Client: Which surface of the target does this binder cover?

Consultant: The target is inosine-5'-monophosphate dehydrogenase from an uncultured archaeon. The 75-residue minibinder pairs its first strand with an exposed target strand, rests its loops against neighbouring helices, and lays its own helix on a further strand patch. All structures and binding changes here are computed predictions, not laboratory measurements.

Client: Here is the target sequence: MEESKWIREQRKKLDLTQGRLAKMAGVSQSLVAKIEAGSIDAAYSKVKRIIDTLEAAQFSREKAAKDIMHSGVSAISPKETVHAAAQKMRQLGISQLPVVDSGHVVGSISEQAMLAHFSTERGKASSLKVGDIMEEAFPTALISTPLSAIASLLRHHPAVLVMDKGRIAGIITKADILKAI

And the starting binder: MSGKVRDTTVVNLAPGITAIIDFRSDGSVVIIINKRRFFGSESEEVYLESIKDPKSRRLVQKEIDKYLKILKKYQ

This is the structural model for those sequences.
């Protein structure tokens, strides 16, 4: 790969001058210019500092969870019945709910979990409490978490809860991340 | 298997650097520092004490303490 041309392209995309990049990376401006021109065999550590600096600048511009999350998260108490959870899921058109007790996220419940217990509890699933069958909580992320990290979590989870100062600030689904990219 | 992931929390430490905190069923806590690169990412499992940046260490510690407090309440 022509690393020197790629470095120049990334710098320009970020609207940085060679001098500004050099200052940020802790190297001389002439070194940046020579690396971009391909006219020097620079030490790996100095090239790495330039690339690390470009990466930090690029990723600081990335949208975060707070920029795409849905506030007003619908949740259910572990003390409510499975029947109430099913009704809430139907009303909201969703297949999973976070389980919250006294402001704390304590688990999750899904249509699949309810179906599993229905087949073994022989008609008693609707009288069970959410706390009796709830599963692990959705993964959580702080409001500043970059979308790329959220997307990575969503590969293996149906939703991510967004937290701010110990409270649920929002929720992000696979559909939400796909819409934002 | 012993040590299945039970809960996960992600904390943003710096641009392109996140801590993934896995709370496992055997009571262990695994901290993975993920650093994004232009092509791919680098991940390293670390101990809390090995996190050199004090601000990052405090952020990770705070999330661990919060989880453990909730766990004690619901044991």
């Amino acid at each position: 790969m022509e690393e020197s041309k790629w470095i120049r392209e990334q710098r320009k995309k970020l609207d940085l001058t060679q001098g500004r990049l050099a200052k940020m990376a802790g190297v001389s401006q002439s070194l940046v210019a020579k690396i971009e021109a391909g006219s020097i065999d620079a030490a790996y550590s100095k090239v790495k500092r330039i690339i690390d600096t470009l990466e930090a600048a690029q990723f600081s511009r990335e949208k975060a969870a707070k920029d795409i999350m849905h506030s007003g998260v619908s949740a259910i108490s572990p003390k409510e019945t499975v029947h109430a959870a099913a009704q809430k899921m139907r009303q909201l058109g969703i297949s999973q709910l976070p389980v919250v007790d006294s402001g704390h996220v304590v688990g999750s419940i899904s249509e699949q979990a309810m179906l599993a217990h229905f087949s073994t509890e022989r008609g008693k699933a609707s009288s069970l409490k959410v706390g009796d069958i709830m599963e692990e909580a959705f993964p959580t992320a702080l409001i500043s978490t970059p979308l790329s990290a959220i997307a990575s979590l969503l590969r293996h989870h149906p939703a991510v809860l967004v937290m701010d100062k110990g409270r649920i600030a929002g929720i992000i689904t696979k559909a939400d991340i796909l819409k934002a990219i | 298997m012993s040590g299945k992931v039970r809960d996960t929390t992600v904390v943003n430490l710096a641009p392109g650097i996140t801590a993934i905190i896995d709370f496992r069923s055997d009571g262990s806590v695994v901290i993975i520092i993920n650093k994004r690169r232009f092509f791919g990412s680098e991940s390293e499992e670390v101990y809390l004490e090995s996190i050199k940046d004090p601000k990052s260490r405090r952020l990770v510690q705070k999330e661990i303490d919060k989880y453990l407090k909730i766990l004690k309440k619901y044991q």

Binder loop residue R37 forms salt bridges with target D52 and E55, close to the like charge of K48. After R37H, does the binder bind more or less avidly?

Consultant: Less avidly, the prediction suggests. The mutant cannot be placed reliably on the target, so contacts offer no explanation. The salt bridges may matter in this starting context.

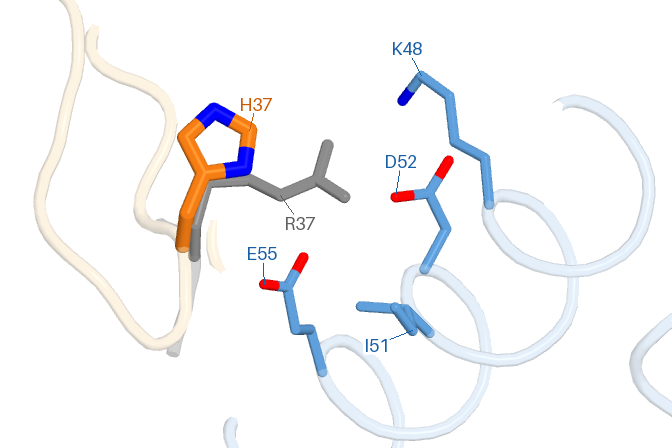
R37H beside target K48, D52 and E55, with the old side chain gray, the new one orange and target residues blue. The close-ups each come from a single predicted structure, whose polar contacts are dashed; the description keeps to bonds found in a majority of the models.

Client: Briefly, what about R37F/F39Y, which replaces that arginine and the binder phenylalanine lying against target W6?

Consultant: It impairs predicted binding. Again no dependable bound arrangement emerges, and neither substitution can be blamed alone.

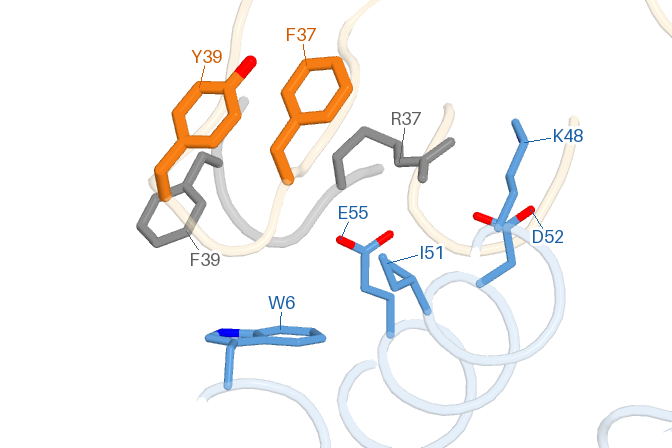
R37F/F39Y near target W6, K48, D52 and E55.

Client: R36, on the binder's third strand, lies against target F59, pairs with E62 and hydrogen-bonds to S148. What consequence does R36Y have?

Consultant: Modelled binding becomes weaker. The binder's placement is uncertain, but tyrosine presumably cannot reproduce arginine's flexible reach and positive charge.

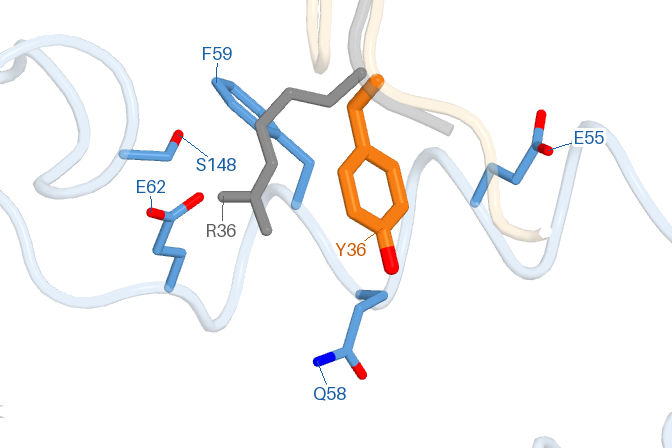
R36Y with target F59, E62 and S148.

Client: Binder loop residue P15 nestles against target A56, F59 and S60. Is binding preserved in the P15L mutant?

Consultant: No, it is predicted to fall. There is no trustworthy complex to inspect, though proline's compact ring may be what shapes this loop.

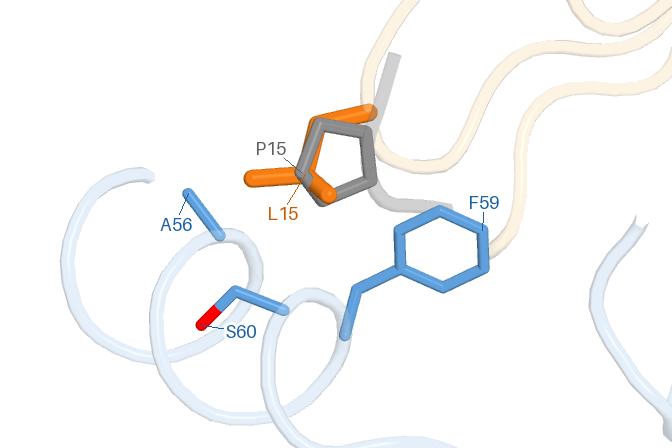
P15L facing target A56, F59 and S60.

Client: N12, on the binder's first strand, touches target S144 and P146 and hydrogen-bonds to the S144 backbone. What's the likely effect of N12P?

Consultant: A large predicted gain in binding, so this becomes the parent sequence, the base for further substitutions. Proline gives up the hydrogen bond and sits against target L142, S144 and T145. Its ring probably supplies nonpolar contact while holding the backbone in a suitable shape.

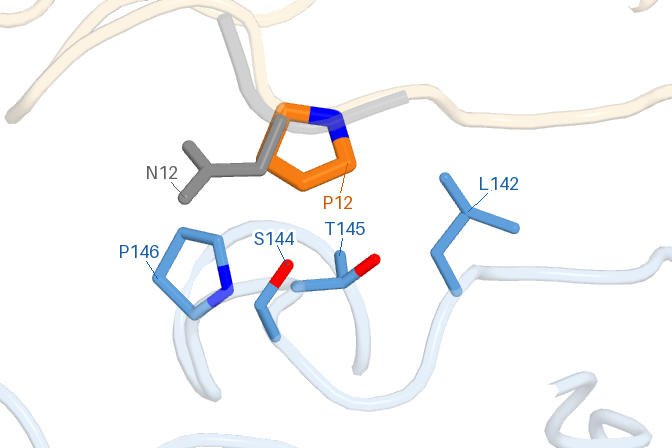
N12P among target L142, S144, T145 and P146.

Client: Explain how P15T changes binding, at the binder proline facing target A56, F59 and S60.

Consultant: It erodes computed binding. Threonine touches the same residues, so contacts don't explain the loss. As with leucine, I suspect the loop misses proline's rigidity.

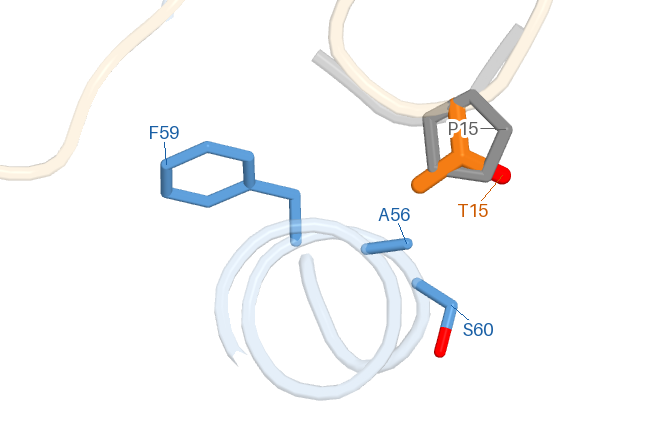
P15T facing target A56, F59 and S60.

Client: In the parent sequence, first-strand D7 only grazes target A137. Does the D7V mutant bind more or less avidly?

Consultant: More avidly, by prediction, and D7V joins the parent sequence. Valine meets target V106. Elsewhere, binder R6 gains a backbone hydrogen bond with target A137, while binder K66 and L71 reach target H104 and V106, respectively. Removing a poorly partnered charge may help the strand settle.

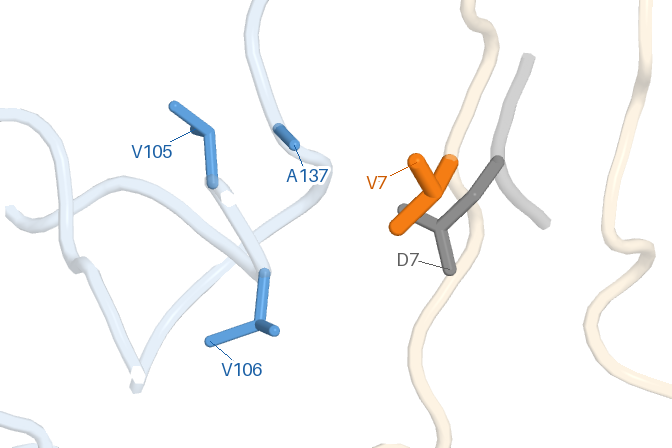
D7V near target V105, V106 and A137.

Client: Binder loop residue S25 has no lasting contact with the target. Briefly, S25W and binding?

Consultant: No predicted effect, so serine stays. Tryptophan reaches target E135, but a ring against a flexible, charged side chain probably adds little.

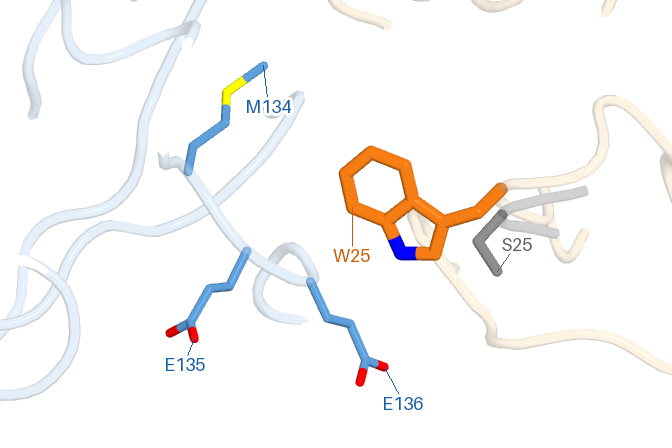
S25W beside target M134, E135 and E136.

Client: What follows from R36W, at the binder arginine engaging target F59, E62 and S148?

Consultant: Predicted binding becomes much weaker. Tryptophan lies against target E55 and Q58 instead, without the salt bridge or hydrogen bond. Together with R36Y, this suggests that aromatic bulk cannot replace those polar links.

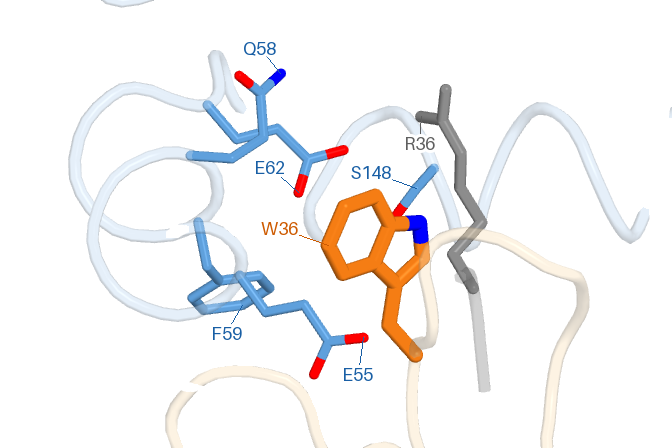
R36W among target E55, Q58, F59, E62 and S148.

Client: Binder R6 pairs its backbone with target A137, and K73, on the binder helix, forms a salt bridge with target D101. Is binding preserved in R6Y/K73N?

Consultant: No, it is expected to drop sharply. Y6 keeps the backbone bond, whereas N73 loses steady contact. The missing salt bridge could contribute, as could removing two positive charges near acidic target residues, but the substitutions cannot be separated.

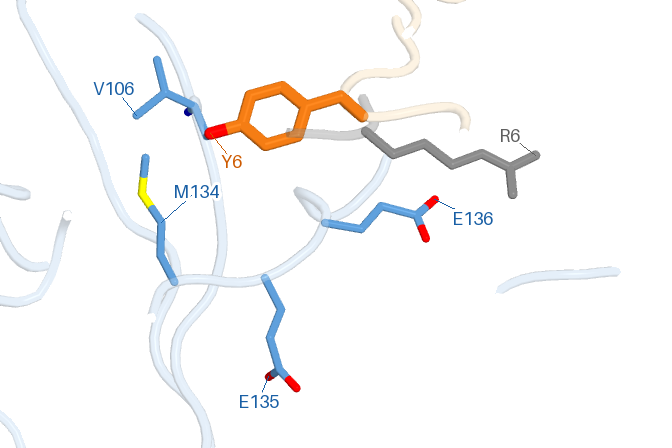
R6Y near target V106, M134, E135 and E136.

Client: Y74, on the binder helix, touches target P78 and M134 and hydrogen-bonds to D101. What's the likely effect of Y74F?

Consultant: No real change in predicted binding, and tyrosine stays. Phenylalanine contacts target P78, D101, V106 and M134, suggesting that the ring matters more than the hydroxyl.

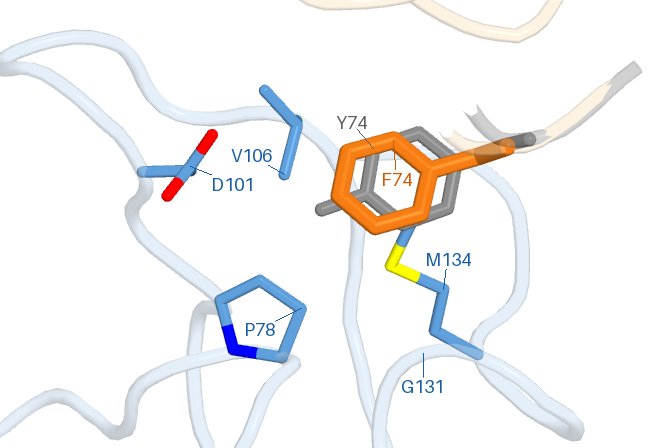
Y74F with target P78, D101, V106 and M134.

Client: K35, on the binder's third strand, sits near target K48, another positive residue. How does K35R change binding?

Consultant: It leaves modelled binding as is, so lysine remains. Arginine forms a salt bridge with target D52, but the cost of shedding water may cancel the benefit.

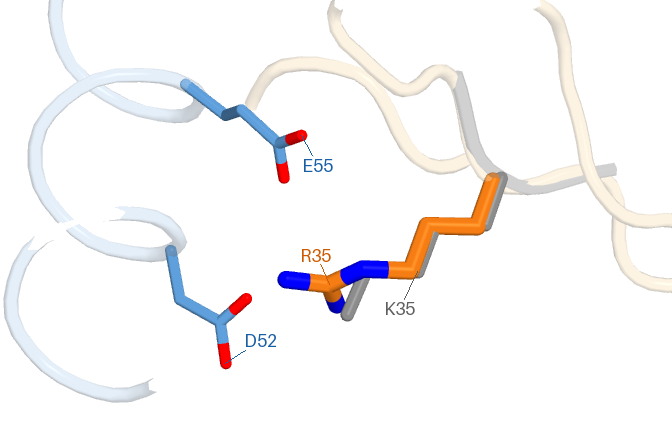
K35R beside target D52 and E55.

Client: Binder P12 touches target L142 and T145, while Y67 on the binder helix touches target H104. After P12Y/Y67W, is binding more or less avid?

Consultant: Far less avid, the prediction says. Y12 shifts to target P146, and W67 contacts target H104 and V105. Binder V5 and I20 gain contacts, but R36 loses its hydrogen bond to target S148, and binder L71 leaves target V106. Given the N12P result, losing proline is a plausible cause, though W67 may contribute.

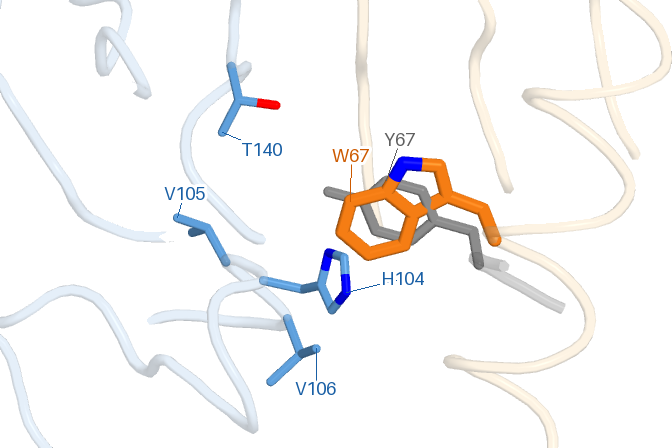
Y67W near target H104, V105, V106 and T140.

Client: Binder loop residue F38 fits among target W6, I51, L54, E55 and Q58, and binder Y74 meets target P78, M134 and D101. In brief, F38L/Y74Q?

Consultant: It impairs computed binding. Leucine keeps target W6 and E55 and adds F59, but loses I51, L54 and Q58. Glutamine still hydrogen-bonds to target D101 and touches V106, yet leaves P78 and M134. Binder K73 also loses its salt bridge. Either missing ring could account for the decline.

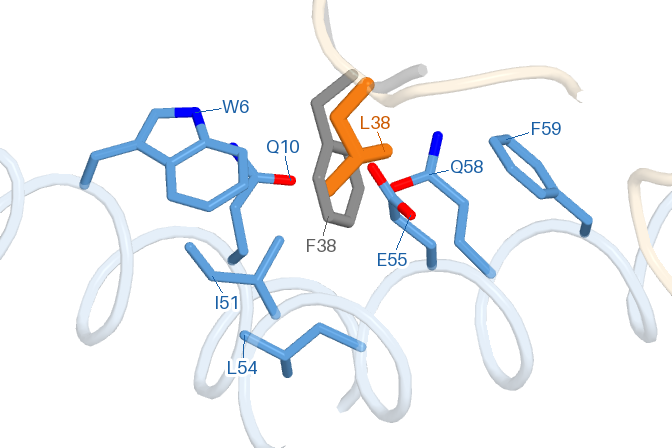
F38L among target W6, I51, L54, E55, Q58 and F59.

Client: Binder V7 rests on target V106, and binder F39 on target W6. What consequence does V7Q/F39R have?

Consultant: Predicted binding becomes stronger, making this the parent sequence. Q7 hydrogen-bonds to the backbone of target F138, while R39 has no stable target partner. Binder V5 gains contact with target E136, although binder T8, K66 and L71 lose some packing. The new bond or the added positive charge may help, but neither substitution can take sole credit.

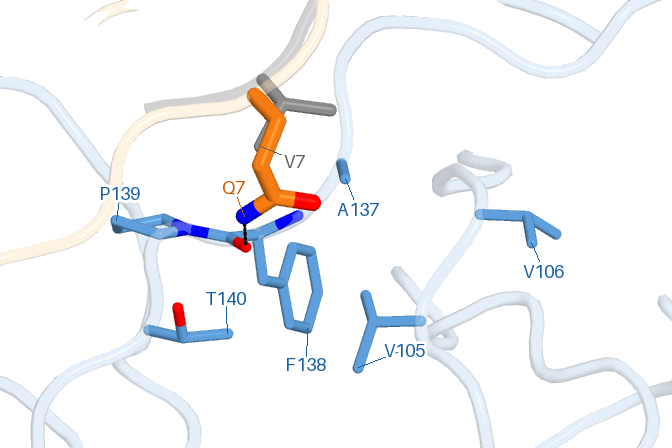
V7Q near target V106, A137, F138 and P139.

Client: Binder R37 still pairs with target D52 and E55, and I70 on the binder helix touches target H104. Is binding preserved in R37H/I70V?

Consultant: Yes, essentially preserved in the prediction, and the parent sequence stands. H37 touches and hydrogen-bonds to target E55, V70 keeps target H104, and binder K73 gains a salt bridge with target D101. Since R37H alone sets back the starting design, the improved interface may depend less on that arginine, or I70V may compensate.

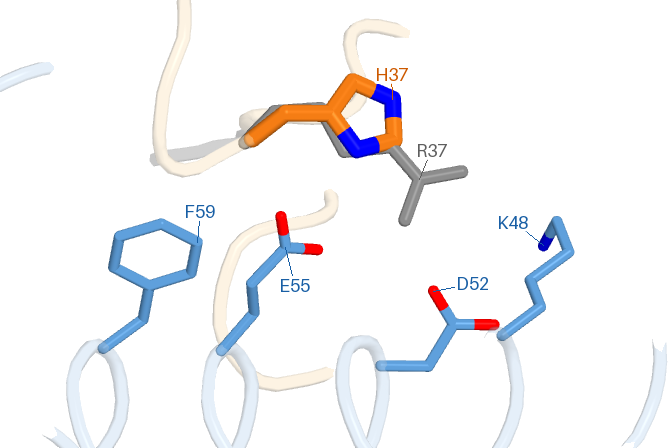
R37H beside target K48, D52, E55 and F59.

Client: Which design is best overall?

Consultant: The one carrying D7Q/N12P/F39R, which is predicted to bind far better than the start, with a confidently modelled interface: MSGKVRQTTVVPLAPGITAIIDFRSDGSVVIIINKRRFRGSESEEVYLESIKDPKSRRLVQKEIDKYLKILKKYQ

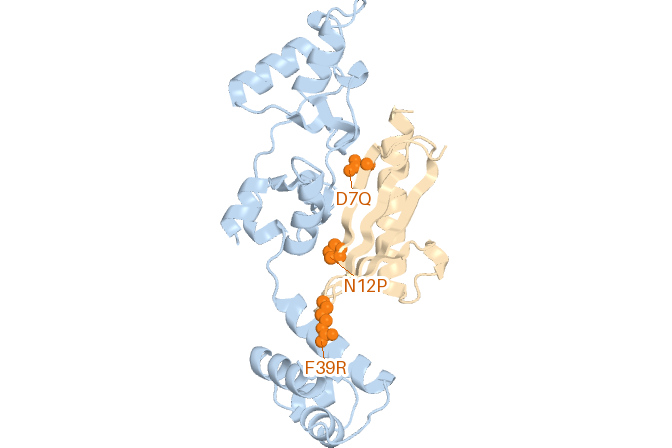
The final complex, with the target pale blue, the binder pale orange and side chains that differ from the start as orange spheres.

Client: What does this target want from a binder?

Consultant: The predictions favor a first strand whose backbone pairs with target A137 and T140, with proline at binder position 12 against target L142, S144 and T145. They prefer an uncharged residue to aspartate at binder position 7, proline at 15, and arginine at 36 to engage target E62 and S148. Aromatic rings at binder positions 38 and 74 look worth keeping against nonpolar target patches, although that evidence comes from replacing both together.

They disfavor aromatics at 36, leucine or threonine at 15, and the pairs R6Y/K73N and P12Y/Y67W. Positions 37 and 39 tolerate change in some combinations, while extra contacts at 25 and 35 bring no predicted gain.